Substitutions in a nanobody against a Gilvimarinus DUF3887 protein

The target was a DUF3887 domain-containing protein from Gilvimarinus, possibly a single domain of it.

Target sequence: MLRRLTATLLCLLCFHFVQAYEPSPQERQNAQATALQYIEHLNAGEYREAYDMHSELLNQRMDYERFAKSQAAFSDNSGKSLSDTLVGANWQLDPAKAPAEGFYVEYEFACEYQNVTPCEQTLVLYSELGERFSVMRHSRSYVNTQTGKRTGRFIAKPGNFSRL

Starting nanobody, numbered sequentially along the chain: QVQLQESGGGLVQPGGSLRLSCAASGDTFNLWTMGWYRQAPGHQRELVAVKGQVAPPLYTESVKGRFTISRDNARKMVYLQMNSLKPEDTAVYYCNAYVYTVTGGRLRFRDYWGQGTQVTVSS

All structures and outcomes here were predicted by computation, and none was measured experimentally.

The first step was Ala55Asn in the binder's CDR2. The alanine lay against target Glu112 and Thr117 and made a backbone hydrogen bond with Glu112. Against the baseline, here the starting design, Ala55Asn lost heavily on predicted binding. The variant could not be placed reliably on the target. A polar amide may have been a poor replacement for a close-fitting methyl group.

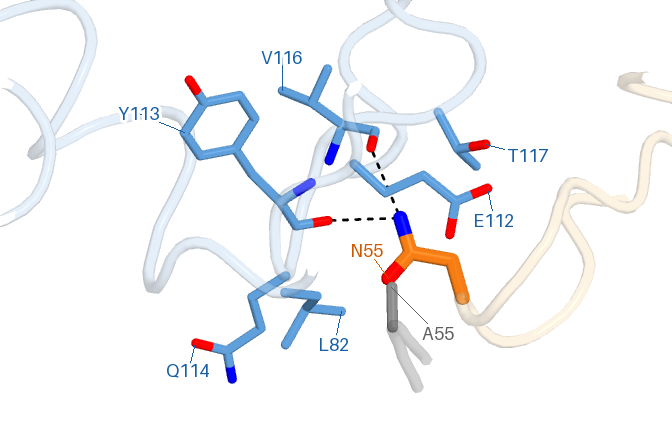
Ala55Asn near target Glu112 and Thr117, with the old side chain gray, the new one orange and target residues blue. Only one of the repeated predictions is pictured each time, with dashes for its possible hydrogen bonds; the text counts only contacts that most of the models share.

Step two combined Gly52Asn, Val54His and Ala55Tyr in CDR2. Gly52 only grazed target Glu112 and Thr117, which Ala55 also touched, while Val54 met target Leu82 and Glu112 and made a backbone hydrogen bond with the latter. Together they produced much weaker predicted binding. No dependable binding mode emerged. The larger side chains may have crowded the loop, but none could be blamed individually.

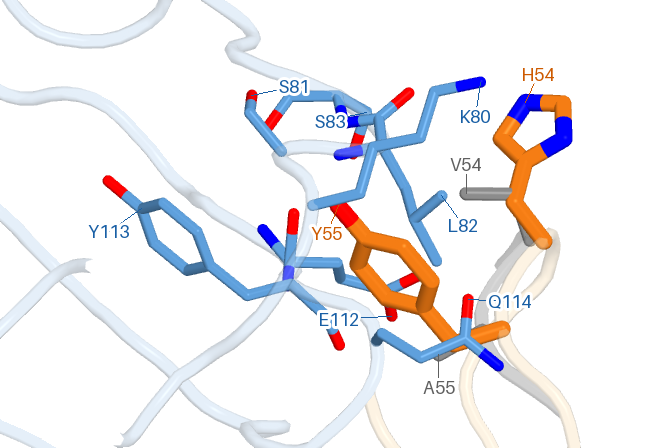
Ala55Tyr and Val54His, overlaid on the baseline pose, near target Leu82 and Glu112.

Step three was Leu31Arg, at a CDR1 position with no consistent target contact. The computed result read as a large loss in affinity. The variant's placement was uncertain, and the contacts offered no explanation.

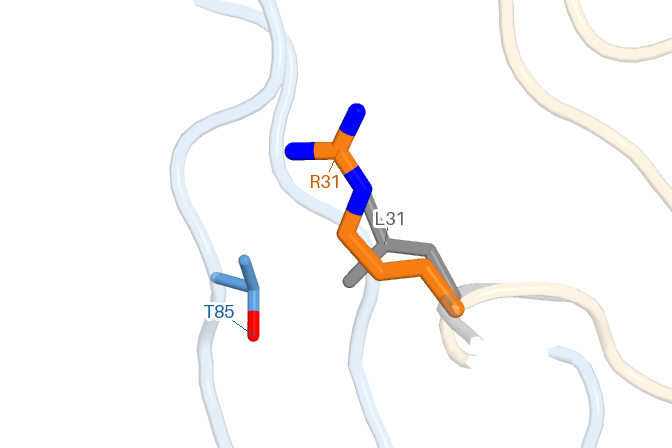
Leu31Arg, overlaid on the baseline pose, near target Thr85.

Step four, Ala55Ser, added a hydroxyl to the alanine beside target Glu112 and Thr117. The predicted effect was unfavorable for binding. Again the complex was poorly defined. Since serine is small, the loss of a nonpolar methyl surface seemed a likelier cause than bulk.

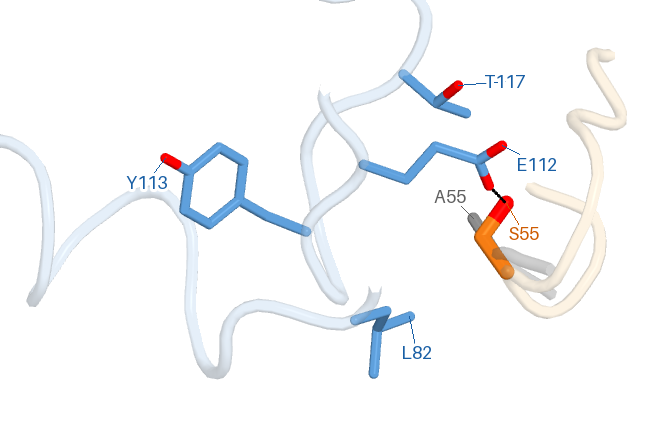
Ala55Ser among target Leu82, Glu112, Tyr113 and Thr117.

Step five was Val54Tyr, replacing the CDR2 valine that rested against target Leu82 and Glu112. As modeled, it appeared to impair binding. No reliable pose was found. A compact branched side chain probably suited this edge of the target's strands better than a long aromatic one.

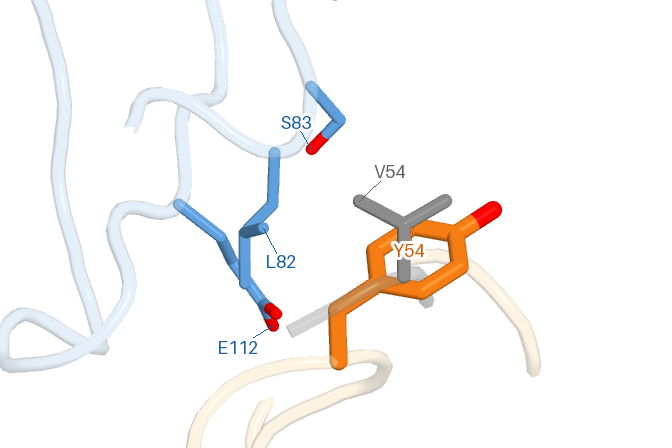
Val54Tyr beside target Leu82, Ser83 and Glu112.

Step six was Phe109Tyr in the binder's CDR3, where the ring lay over target Ala110 and Glu120. Introducing it was predicted to lower binding. The variant had no well-defined position on the target. The added hydroxyl may have lacked room, or been shielded from water without finding a partner.

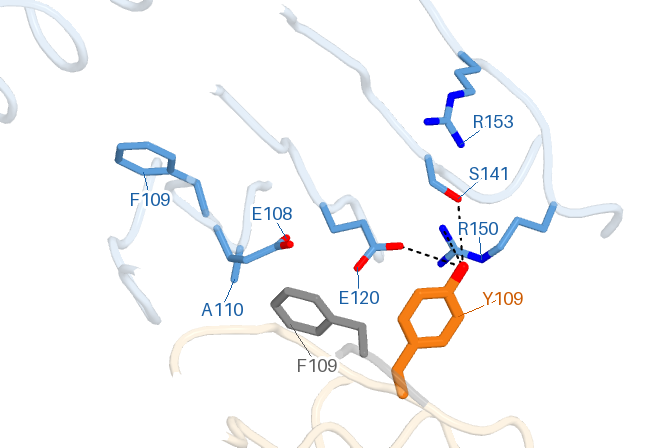
Binder Phe109Tyr near target Ala110 and Glu120.

Step seven combined Ala55Arg, Leu58His and Leu107Arg. Ala55 touched target Glu112 and Thr117, Leu58 in CDR2 touched target Asn115 and Thr145, and Leu107 in CDR3 touched target Val87 and Glu108. Against the baseline, the trio likely lost by a wide margin on predicted binding. No credible complex was obtained. Nearby glutamates might have favored arginine, but giving up nonpolar contacts perhaps cost more; the individual effects were not separable.

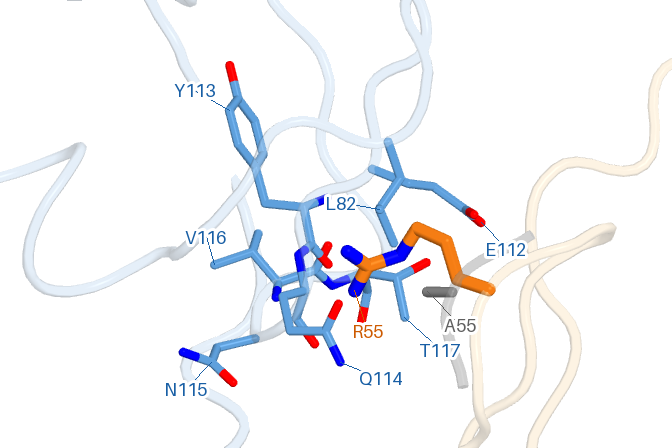
Ala55Arg, overlaid on the baseline pose, near target Glu112 and Thr117.

Step eight tested Leu58Ser, shortening the side chain that leaned on target Asn115 and Thr145. It produced tighter predicted binding and became the baseline. Ser58 kept contact with Thr145 and hydrogen-bonded to both it and target Gln146, suggesting that a small hydroxyl suited this polar loop. The pose also shifted. Binder Val50 reached target Thr145 and binder Tyr98 reached target Phe154, while side-chain packing was lost between Ala55 and target Glu112 and between Leu107 and target Glu108.

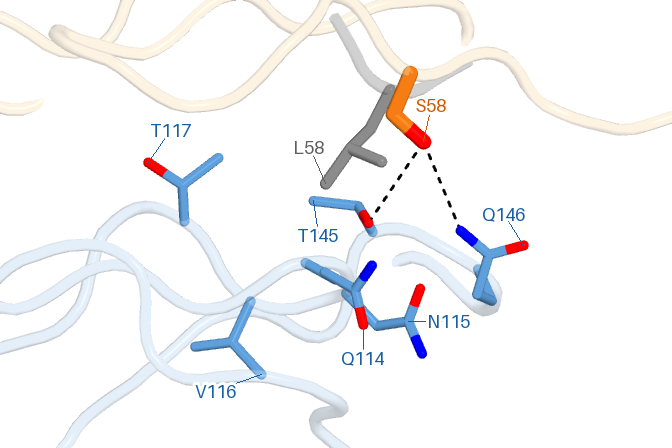
Leu58Ser near target Asn115, Thr145 and Gln146.

Step nine was Asp111Glu in CDR3, where the aspartate formed a salt bridge with target Arg150. The prediction pointed to a large gain in affinity, and the substitution joined Ser58 in the baseline. Glu111 kept the salt bridge. Elsewhere, binder Trp32 settled against target Ala110 and Glu112 and hydrogen-bonded to the latter, while Ser58 lost its packing against target Thr145. The extra methylene may have preserved the charge pair while letting CDR1 sit closer.

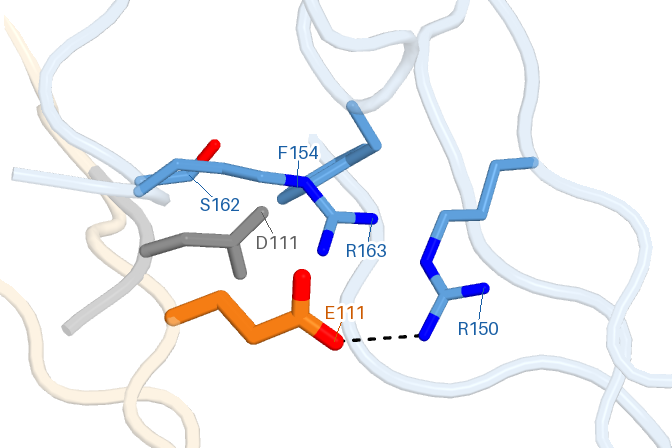
Asp111Glu near target Arg150 and Phe154.

Step ten, Arg110Asp, reversed the charge of a CDR3 residue with no lasting target contact. Its computed effect was strongly unfavorable for binding. Asp110 found no steady partner either, but the pose moved and Trp32 lost its new contacts with target Ala110 and Glu112. The effect was presumably indirect, perhaps through the shape or charge of CDR3.

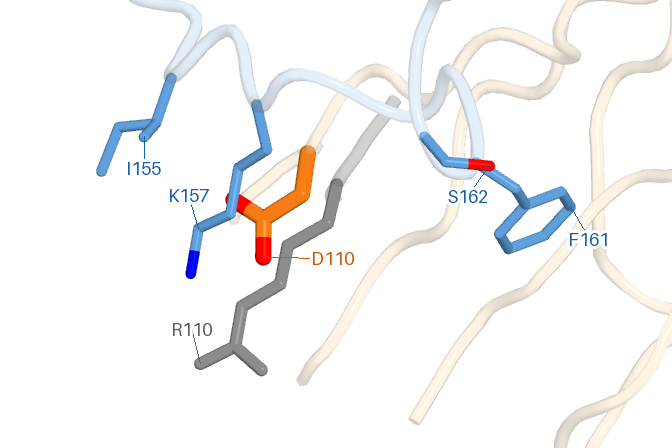
Arg110Asp near target Ile155, Lys157, Phe161 and Ser162.

Step eleven was Trp32Phe in CDR1. The tryptophan covered target Ala110, Glu112 and Pro118 and hydrogen-bonded to Glu112. In the model, the substitution appeared to impair binding severely. The variant could not be positioned with confidence. Phenylalanine has a smaller ring and no side-chain hydrogen-bond donor, which may have mattered in this sequence background.

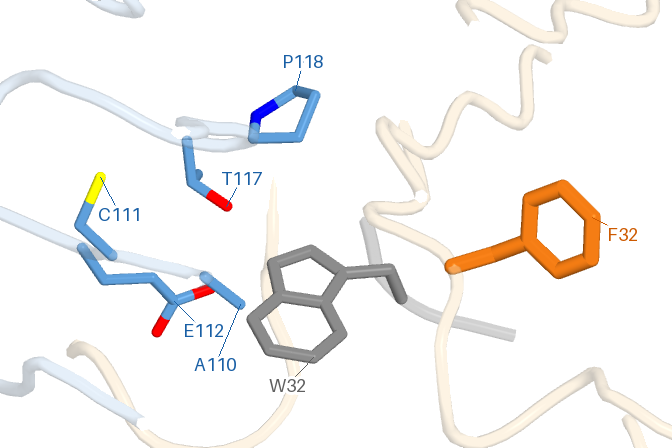
Trp32Phe, overlaid on the baseline pose, near target Ala110, Glu112 and Pro118.

Step twelve combined Phe29Ser, Trp32Phe and Ala55Thr. Phe29 in CDR1 had no stable target contact, Trp32 covered target Ala110, Glu112 and Pro118, and Ala55 adjoined target Glu112 and Thr117. Introducing the set was predicted to raise binding, and all three entered the baseline. Ser29 stayed out of contact, and Phe32 covered the same patch without the hydrogen bond. Thr55 met target Leu82, Glu112 and Thr117 but lacked alanine's backbone bond. Binder Gln53 and Tyr100 gained packing against target Glu112 and Val87, respectively, while binder Leu47 and Tyr98 lost some contacts and binder Arg106 approached the like-charged target Arg163. The companion substitutions apparently made Phe32 acceptable, though this step could not show which was responsible.

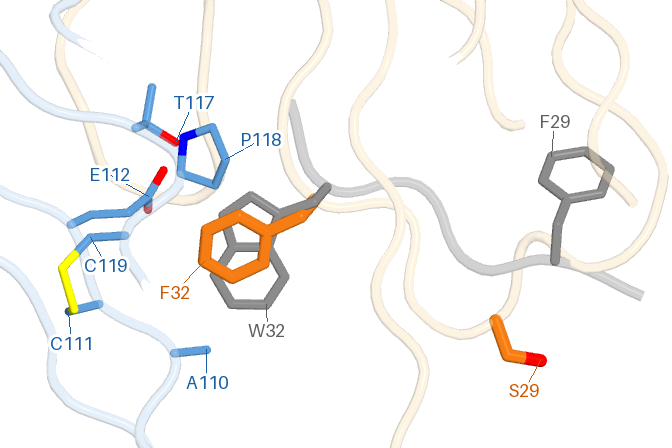
Trp32Phe and Phe29Ser, with target Ala110, Glu112 and Pro118.

Step thirteen was Thr33Phe in CDR1. The threonine hydrogen-bonded to target Thr117 and nestled against it and Pro118. Against the baseline, Thr33Phe lost badly on predicted binding. No trustworthy pose resulted. The ring removed the hydroxyl and was probably too large for the space.

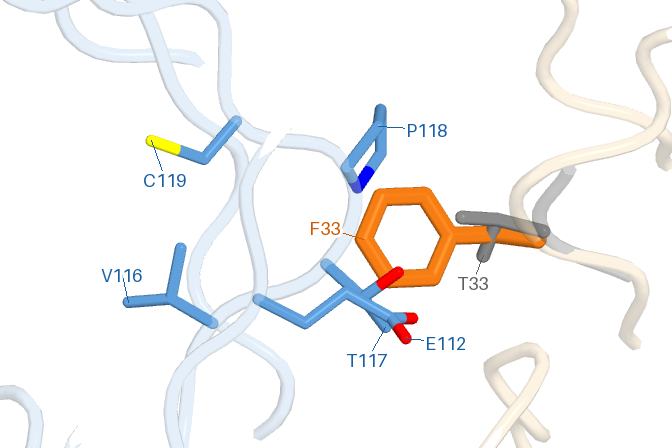
Thr33Phe, overlaid on the baseline pose, near target Thr117 and Pro118.

Step fourteen, Thr55Ala, reverted the residue touching target Leu82, Glu112 and Thr117. It left predicted binding essentially unaltered, and the baseline kept threonine. Alanine regained the backbone hydrogen bond with Glu112 but no longer reached Leu82, and binder Gln53 lost its packing against Glu112. Both residues carry a methyl group, which may explain why either served. This variant differed from that of step eleven only by Phe29Ser, implicating Ser29 in the rescue of Phe32, perhaps through CDR1 conformation.

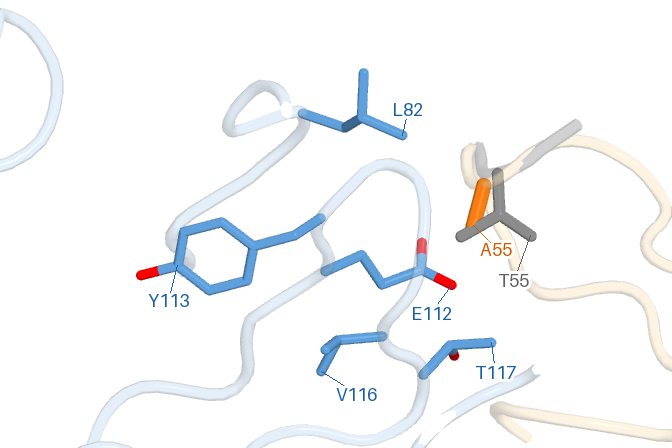
Thr55Ala among target Leu82, Glu112 and Thr117.

Step fifteen combined Ser58Ile, Tyr100Lys and Leu107Met. Ser58 hydrogen-bonded to target Gln146 and the Thr145 backbone. In CDR3, Tyr100 touched target Val87, and Leu107 spanned target Val87, Glu108, Ala110 and Glu120. The prediction read as a large loss in affinity. Ile58 touched target Asn115 and Thr145 without hydrogen bonding, Lys100 still met Val87, and Met107 exchanged Glu108 for target Phe109. Binder Thr33 lost its hydrogen bond to target Thr117, binder Val102 left Val87, and binder Leu47 moved from target Thr147 to Thr145. The missing hydrogen bonds plausibly contributed, but no substitution was isolated.

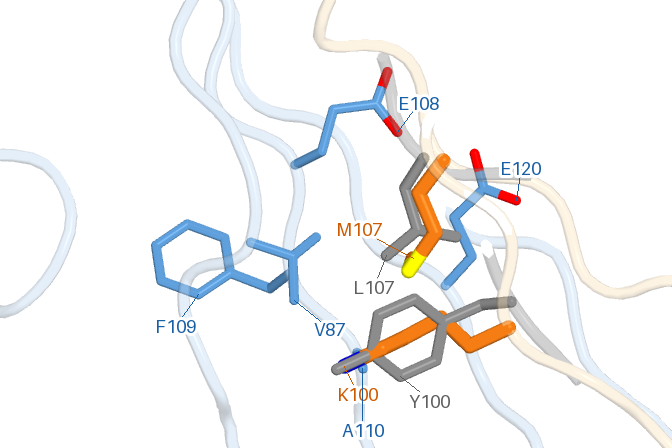
Leu107Met and Tyr100Lys near target Val87, Glu108, Ala110 and Glu120.

The best design came from step twelve and carried Phe29Ser, Trp32Phe, Ala55Thr, Leu58Ser and Asp111Glu. Its interface was modeled with confidence, and its predicted binding was far better than that of the starting design.

Final sequence: QVQLQESGGGLVQPGGSLRLSCAASGDTSNLFTMGWYRQAPGHQRELVAVKGQVTPPSYTESVKGRFTISRDNARKMVYLQMNSLKPEDTAVYYCNAYVYTVTGGRLRFREYWGQGTQVTVSS

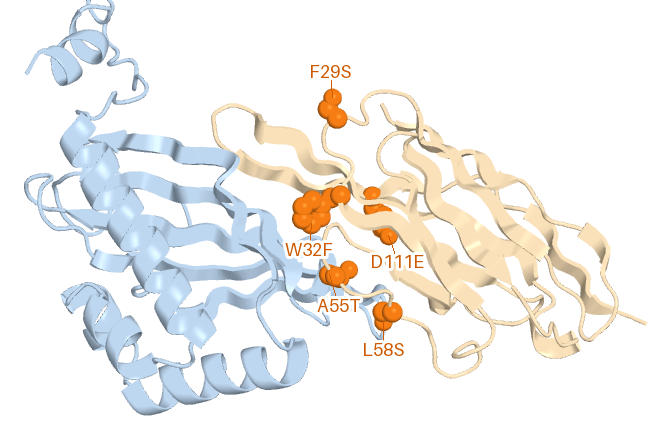
The final complex, with the target pale blue, the binder pale orange and side chains that differ from the start as orange spheres.

The predictions favored close, modestly sized side chains over the target strands around Ala110, Glu112, Thr117 and Pro118. On the binder, that meant an aromatic ring at 32, with phenylalanine favored only alongside Ser29, a threonine at 33 bonding to target Thr117, valine at 54, and alanine or threonine at 55. Binder residues 53 and 54 held target Glu112 through backbone hydrogen bonds, and a small hydroxyl at 58 suited the target's Thr145 and Gln146 loop.

In CDR3, the predictions favored phenylalanine at 109 and glutamate at 111, although the salt bridge from Glu111 to target Arg150 was not among the final model's steady contacts. Binder Tyr100, Val102 and Leu107 covered target Val87, binder Tyr98 met target Pro118 and Val143, and binder Arg106 paired with target Glu106, but none was varied alone. The predictions disfavored bulky rings at binder positions 33 and 54, asparagine or serine at 55, and tyrosine at 109. They also disfavored Leu31Arg and Arg110Asp, so a residue without steady target contact was not necessarily free to change.